A phenylalanine, the lone aromatic residue in a site otherwise built from a helix and the chain's C-terminal tail, with a few neighbours, marked the surface studied here on a thioredoxin domain-containing protein. Variants of a 79-residue helical minibinder were ranked against it. All structures and binding outcomes were predicted by a computer model, and none was measured.

Target sequence: MELTLVSSSFCGACARTRSVLADAVRFLPDATVTEIDVAREPDAAEALDIRFTPTVIIRDEDGAEVFRAEGVPTVPQVLTAAVKALPA

Starting binder sequence: GPEEEEEREMREVGEVVEAMEEKLAESKRAFREAKRRMAEEGATEEAREEVARRGREVTNAAKLLRLYKEEAARELANQ

Folding the sequences together gives this model.
């Protein structure tokens, strides 16, 4: 599964979100974390319909989006979504 | 307020535990099914490997649930 942080420069909320994802993946050893900076990759951000930073997106093993949060999510919110998306 | 945030955090921790319990139950069902298939269709190397893999998945899911519950209990005690 893939956890994507969509971020911008000089964003304290994005820094807090980066820490949230780091904490959550302690429990998700097979998860991949990627980051998209909206200024460096504007076409990718547009394709994802990004309206706010930070945005956290989780995709399952099939690449389907199963979770999206605009703003800073909690570690439990990320873990609940990620665990439900794990293959059986 | 602070009490409302604490209640939300406790509810959210409960949701993680519930999701992990469901994943553990799914892993146990998959393990039972793999054993049933091996008993019915033959103990090939492939069947034995699947049973072993599913067994490790049950063990890992149970360990993860225990570790998360211990971490969550520790965090609540510090509030």
């Amino acid at each position: 599964m893939e956890l994507t942080l969509v971020s911008s420069s000089f964003c304290g909320a994005c820094a807090r979100t980066r820490s949230v994802l780091a904490d959550a993946v302690r429990f998700l050893p097979d998860a991949t974390v990627t980051e998209i900076d909206v200024a460096r990759e504007p076409d990718a951000a547009e394709a994802l319909d990004i309206r706010f930073t930070p945005t956290v997106i989780i995709r399952d093993e099939d690449g389907a989006e199963v979770f999206r949060a605009e703003g800073v999510p909690t570690v439990p919110q990320v873990l609940t979504a990620a665990v439900k998306a794990l293959p059986a | 307020g602070p009490e409302e945030e604490e209640e939300r955090e406790m509810r959210e921790v409960g949701e993680v535990v519930e999701a992990m319990e469901e994943k553990l139950a799914e892993s146990k069902r998959a393990f039972r099914e793999a054993k049933r298939r091996m008993a019915e269709e033959g103990a090939t190397e492939e069947a034995r490997e699947e049973v072993a893999r599913r067994g490790r998945e049950v063990t890992n899911a149970a360990k993860l649930l225990r570790l998360y519950k211990e971490e969550a209990a520790r965090e609540l005690a510090n509030q």

On the binder's first helix, Glu12 hydrogen-bonded to target Thr74 and lay against Pro76, while Val16 rested on target Pro76, Leu79 and Thr80. Binder Ala19, Met20 and Lys23 gathered around target Val83, with Lys23 also reaching target Leu86. On the second helix, Arg54 hydrogen-bonded to the backbone of target Ala88, and binder Leu64, Tyr68 and Glu71 met the target's phenylalanine, Phe27. Each candidate was made from and compared with the working design, the best-ranked sequence up to that point.

## Candidate 1

Lys23→Asn ranked far lower than the starting design. The lysine had lain along target Val83 and Leu86 and hydrogen-bonded to the Leu86 backbone, whereas the mutant could not be placed reliably. Asparagine can also donate a hydrogen bond, but it was probably too short to reach.

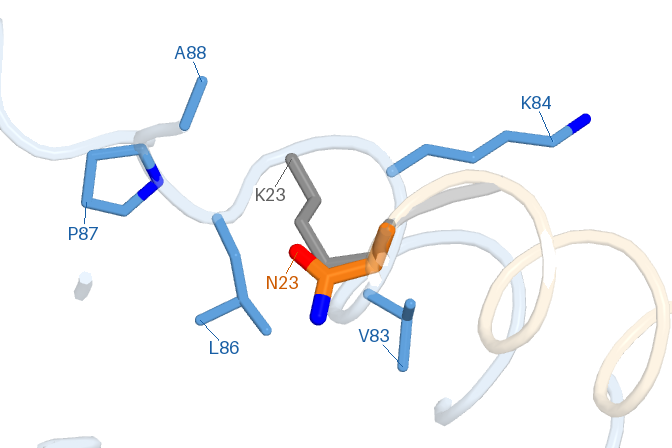
Lys23→Asn overlaid on the earlier pose, with the old side chain in gray, the new one in orange and target Val83, Lys84, Leu86, Pro87 and Ala88 in blue. The close-ups each come from a single predicted structure, whose polar contacts are dashed; some don't hold up in repeat predictions, and the text doesn't count them.

## Candidate 2

With Lys23→Met, the binder was much less likely to bind, by the model, and no dependable pose emerged. Methionine offers a long, flexible chain for target Val83 and Leu86 but no side-chain donor for the backbone, suggesting that nonpolar contact alone was insufficient.

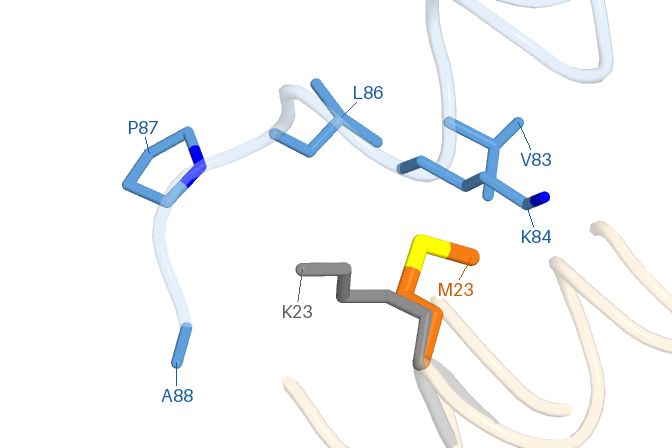
Lys23→Met overlaid on the earlier pose, beside target Val83 and Leu86.

## Candidate 3

Ala19→Leu fell far down the ranking. The alanine's methyl group had sat against target Val83, and with leucine the model found no convincing complex. Although leucine suits valine chemically, the helices may have approached too closely to admit it.

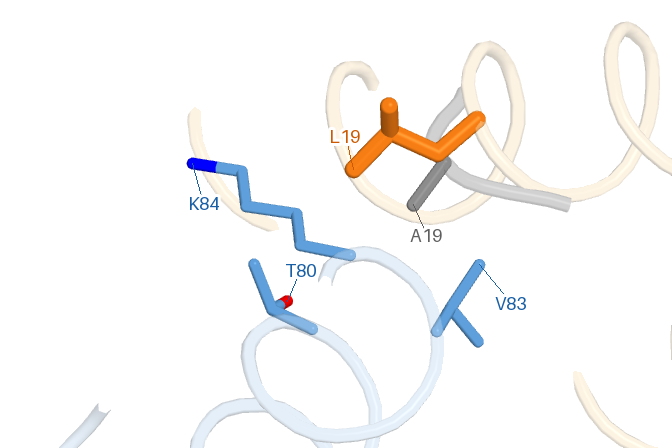
Ala19→Leu with target Thr80, Val83 and Lys84.

## Candidate 4

Glu12→Phe ranked about level with the working design and was not kept. The ring preserved contact with target Pro76 but gave up the hydrogen bond to Thr74. Elsewhere, binder Lys23 gained contact with target Lys84 and binder Glu57 with target Pro87, while binder Ala19 left target Val83. These gains and losses may have cancelled.

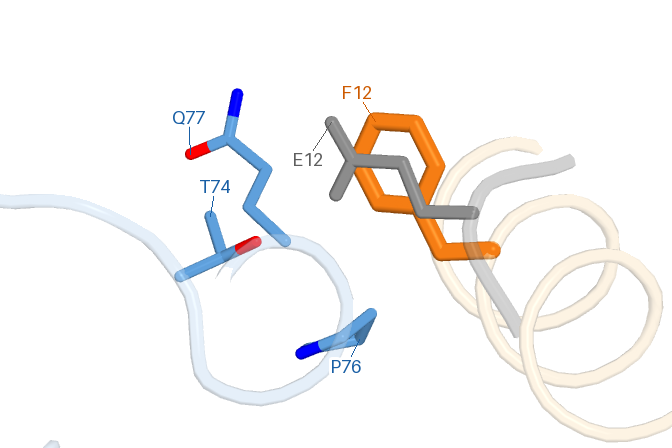
Glu12→Phe with target Thr74, Pro76 and Gln77.

## Candidate 5

The model judged Ala19→Lys far less likely to bind, and could not settle on a pose. As with leucine, crowding against target Val83 was a plausible cause. A positive charge near target Lys84 may have added repulsion.

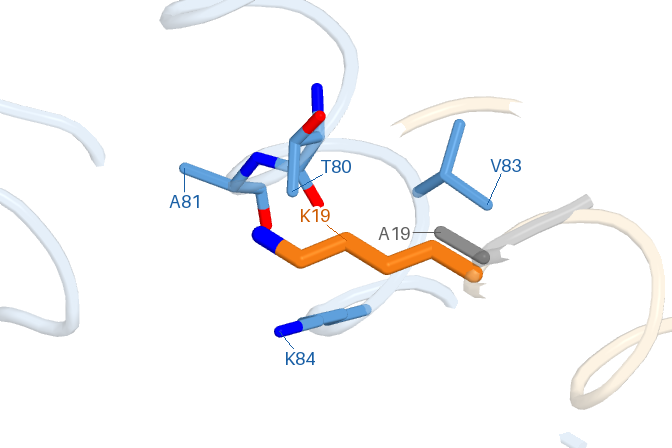
Ala19→Lys overlaid on the earlier pose, near target Thr80, Val83 and Lys84.

## Candidate 6

Val16→Phe ranked far below the working design. Valine had nestled among target Pro76, Leu79 and Thr80, but the mutant's placement was uncertain. A rigid aromatic ring was probably too large for that space.

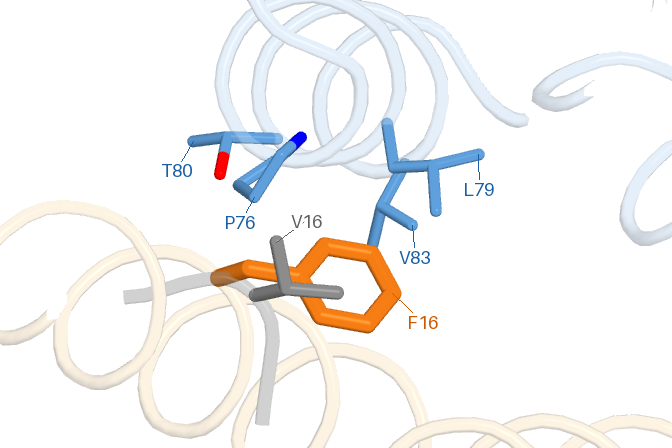
Val16→Phe with target Pro76, Leu79, Thr80 and Val83.

## Candidate 7

Glu12→Thr + Lys23→Gln + Glu26→Leu ranked much lower, with no reliable pose. The mutations shortened the side chains that had hydrogen-bonded to target Thr74 and Leu86, and removed a charge that had only grazed target Ala88. The result agreed with the earlier replacements of Lys23, although no single mutation could be blamed.

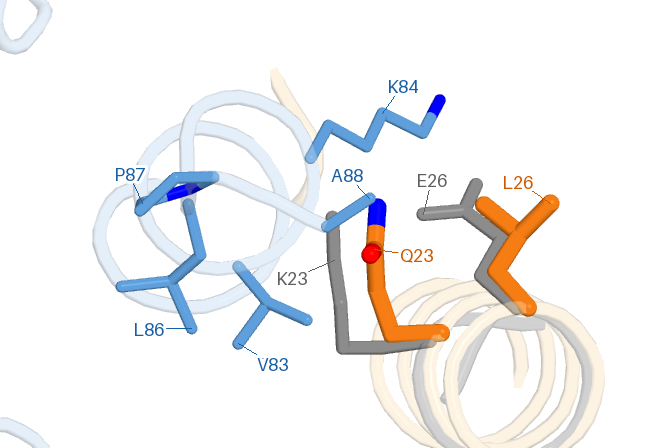
Lys23→Gln + Glu26→Leu overlaid on the earlier pose, near target Val83, Leu86 and Ala88.

## Candidate 8

Glu12→Leu + Val16→Ile + Glu71→Leu made binding far less likely, by the model. Leucines replaced the glutamates at target Thr74 and Phe27, and isoleucine added bulk where valine had met target Pro76, Leu79 and Thr80. Greater hydrophobicity did not help in this combination, and without a trustworthy structure the cause stayed unresolved.

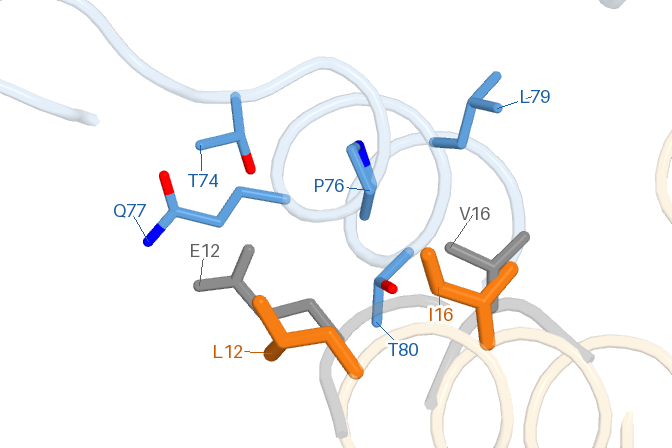
Val16→Ile + Glu12→Leu with target Thr74, Pro76, Leu79 and Thr80.

## Candidate 9

Tyr68→Arg left the ranking essentially unchanged and was not carried forward. Tyrosine had leaned on target Phe27 and Leu79, whereas arginine merely brushed Phe27. New contacts from binder Lys23 to target Ala88 and from binder Glu57 to target Pro87 may have compensated, or the ring may have contributed little.

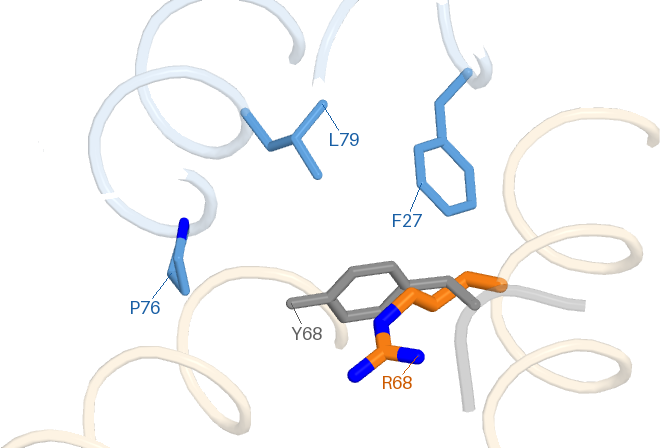
Tyr68→Arg with target Phe27, Pro76 and Leu79.

## Candidate 10

Lys23→Ile ranked far lower, and its position on the target was poorly defined. Branched and nonpolar, isoleucine could not replace the hydrogen bond to the target's Leu86 backbone. Taken with asparagine and methionine, it suggested a need for both lysine's reach and its charged tip.

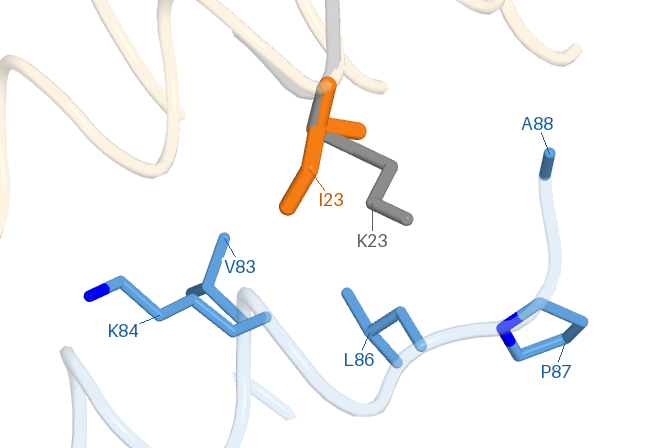
Lys23→Ile overlaid on the earlier pose, beside target Val83 and Leu86.

## Candidate 11

Glu6→Arg ranked far higher and became the working design. Neither residue at this first-helix position made lasting contact with the target, and the only gain, between binder Lys23 and target Ala88, hardly explained so large a change. Both proteins carried an excess of acidic residues, so the charge reversal may have eased long-range repulsion.

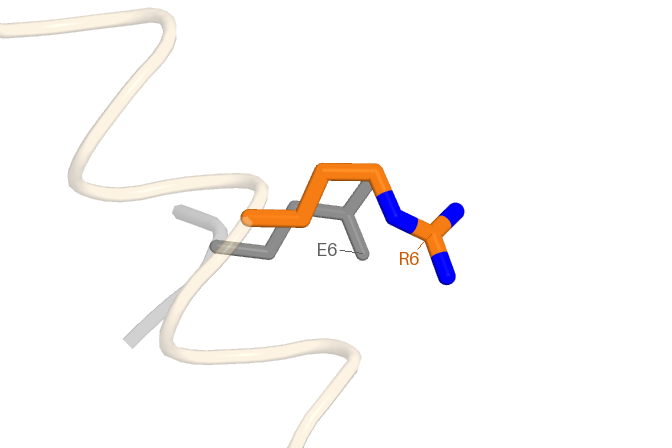
Glu6→Arg, with no target residue near enough to be drawn.

## Candidate 12

Met10→Glu + Phe31→His + Leu67→Glu was more likely to bind, by the model, and all three mutations joined Arg6 in the working design. Each made a hydrophobic position more polar. Positions 10 and 31 on the first helix had no consistent target contact before or after, and position 67 on the second still only skimmed target Phe27. Binder Lys23 lost its contact with target Ala88. The contacts did not account for the gain, and no mutation could be credited individually.

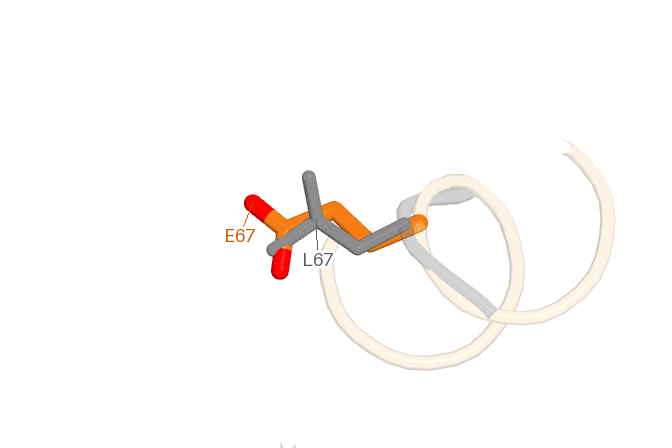
Leu67→Glu, with no target residue close enough to show.

## Candidate 13

Glu12→Ser ranked lower than the working design, in which the glutamate hydrogen-bonded to target Thr74 and lay against Pro76 and Gln77. The binder adopted a different pose, with serine at target Val83. Glutamate may therefore have helped set the alignment of the helices, although phenylalanine had been tolerated in the starting background.

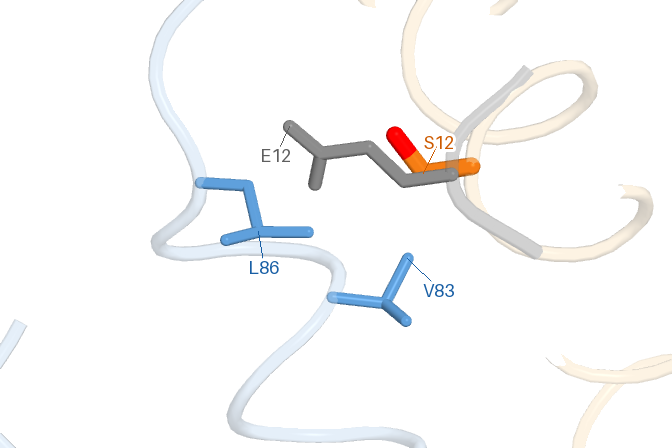
Glu12→Ser with target Val83 and Leu86, the old binder overlaid on the new pose.

## Candidate 14

By the model, Glu12→Arg was less likely to bind. The pose changed again, taking position 12 away from target Thr74 to lie on Val83 and Leu86 and hydrogen-bond to the backbone of Leu86 and Pro87. These new interactions apparently did not make up for the original arrangement.

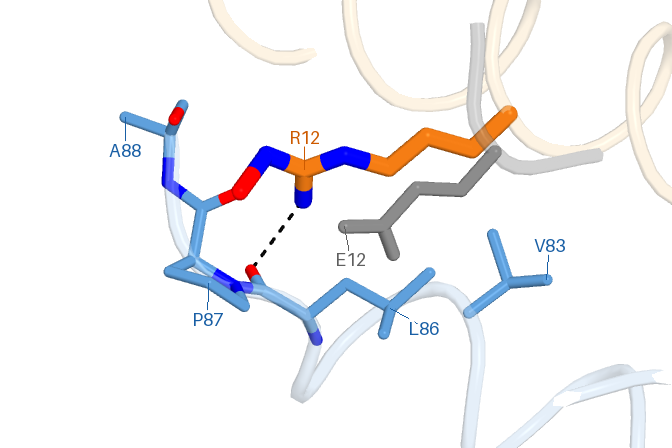
Glu12→Arg with target Val83, Leu86, Pro87 and Ala88, the old binder overlaid on the new pose.

## Candidate 15

Glu12→Tyr + Glu26→Met + Leu64→Tyr dropped far below the working design and yielded no credible pose. Bulky rings replaced the glutamate at target Thr74 and the leucine on target Phe27, while methionine entered at the margin near target Ala88. Crowding at Phe27 was one possibility, but the effects could not be separated.

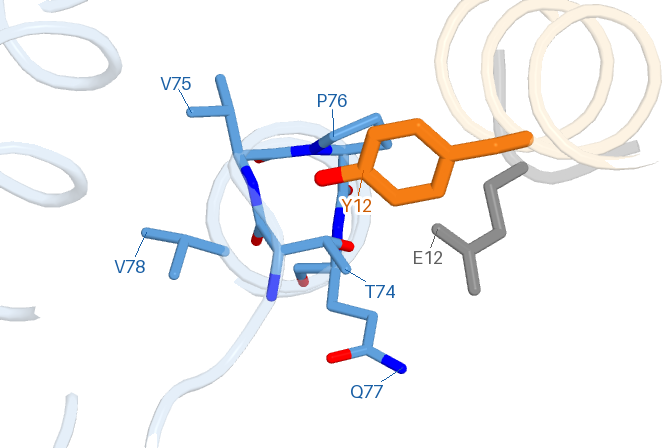
Glu12→Tyr overlaid on the earlier pose, near target Thr74, Pro76 and Gln77.

## Candidate 16

Glu12→Asp + Val13→Ile + Lys23→Arg ranked much lower. The shorter aspartate kept target Pro76 but lost Thr74 and Gln77, and isoleucine lost valine's faint touch on Pro76. Arginine retained target Leu86 and hydrogen-bonded to the backbone there and at Pro87, but left Val83. Binder Leu64 gained contact with target Pro29, while a backbone hydrogen bond between binder Val16 and target Thr80 disappeared. Together, the losses along the first helix probably outweighed the additions.

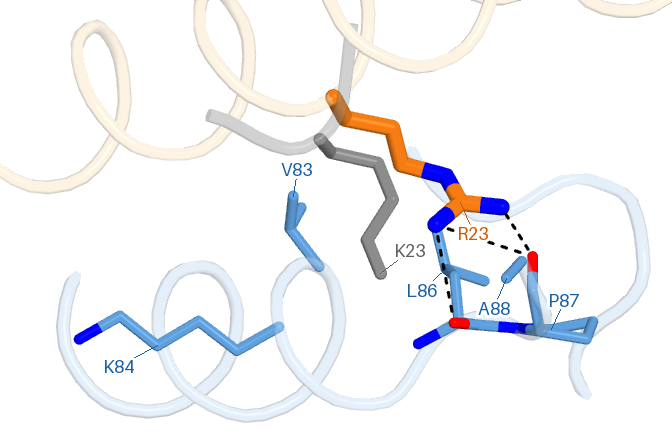
Lys23→Arg with target Val83, Leu86 and Pro87.

## Candidate 17

Glu57→Arg ranked higher and was added to the working design. The glutamate, on the second helix, had scarcely reached target Pro87 and Ala88, whereas arginine lay against both. Binder Arg54 also settled onto target Ala88, and binder Lys23 onto target Lys84. Because Ala88 ended the target chain, a longer, positive side chain may have suited its terminal carboxylate, although no salt bridge was identified.

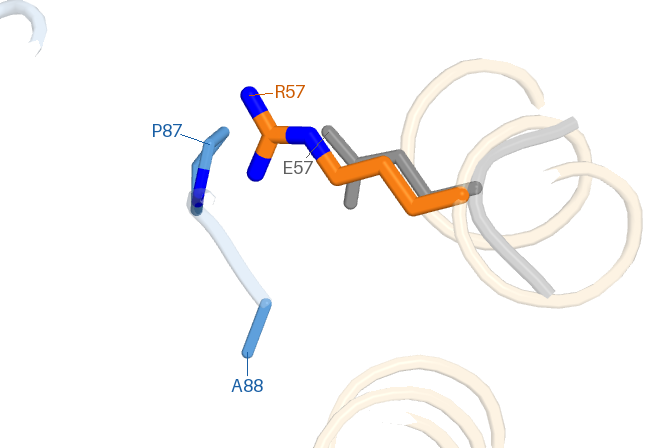
Glu57→Arg with target Pro87 and Ala88.

## Candidate 18

Leu76→Tyr was about as likely to bind as the working design, by the model, and was not retained. Neither side chain, near the end of the second helix, engaged the target consistently, which fitted the neutral result.

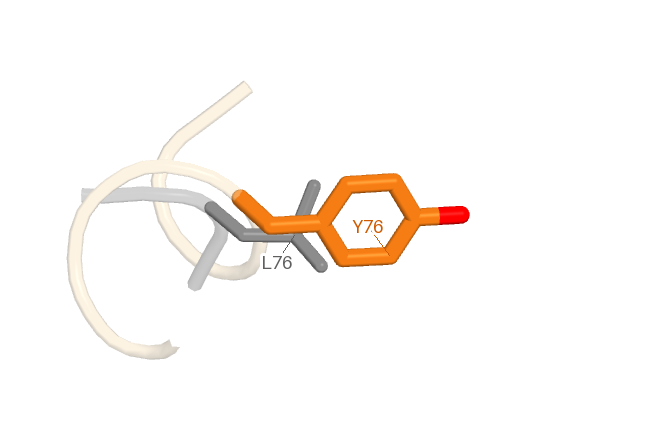
Leu76→Tyr, with no target residue within drawing distance.

## The final design and the target's preferences

Candidate 17 was the best overall, carrying Glu6→Arg + Met10→Glu + Phe31→His + Glu57→Arg + Leu67→Glu. It ranked far higher than the start, and its interface was predicted with confidence.

Final binder sequence: GPEEEREREEREVGEVVEAMEEKLAESKRAHREAKRRMAEEGATEEAREEVARRGRRVTNAAKLLREYKEEAARELANQ

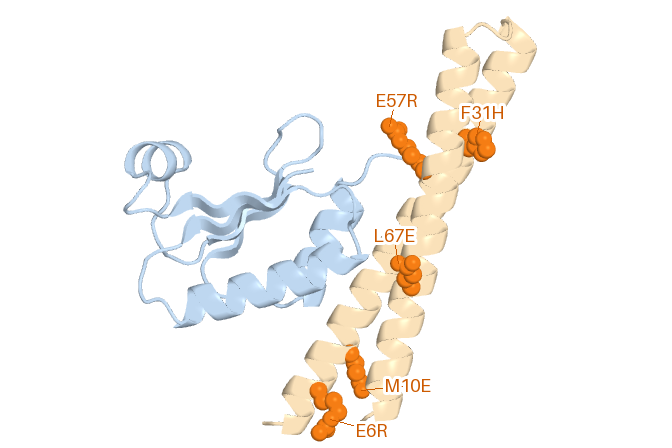
The final complex, with the target in pale blue, the binder in pale orange and side chains differing from the start as orange spheres.

The predictions favored preserving the binder's first-helix face: compact Val16 against target Pro76, Leu79 and Thr80, small Ala19 and nonpolar Met20 at target Val83, and Lys23 stretching to the target's Leu86 backbone. Glu12, which hydrogen-bonded to target Thr74 and Gln77 in the final design, was matched by phenylalanine but never bettered. On the second helix, Leu64, Tyr68 and Glu71 covered target Phe27, though position 68 also accepted arginine, and the long, positive Arg54 and Arg57 suited the target's tail. Outside the main contacts, the model preferred arginine at position 6 and, as a group, polar residues at 10, 31 and 67. It disfavored large side chains at 16 and 19, serine or arginine at 12, and every tested design that replaced Lys23.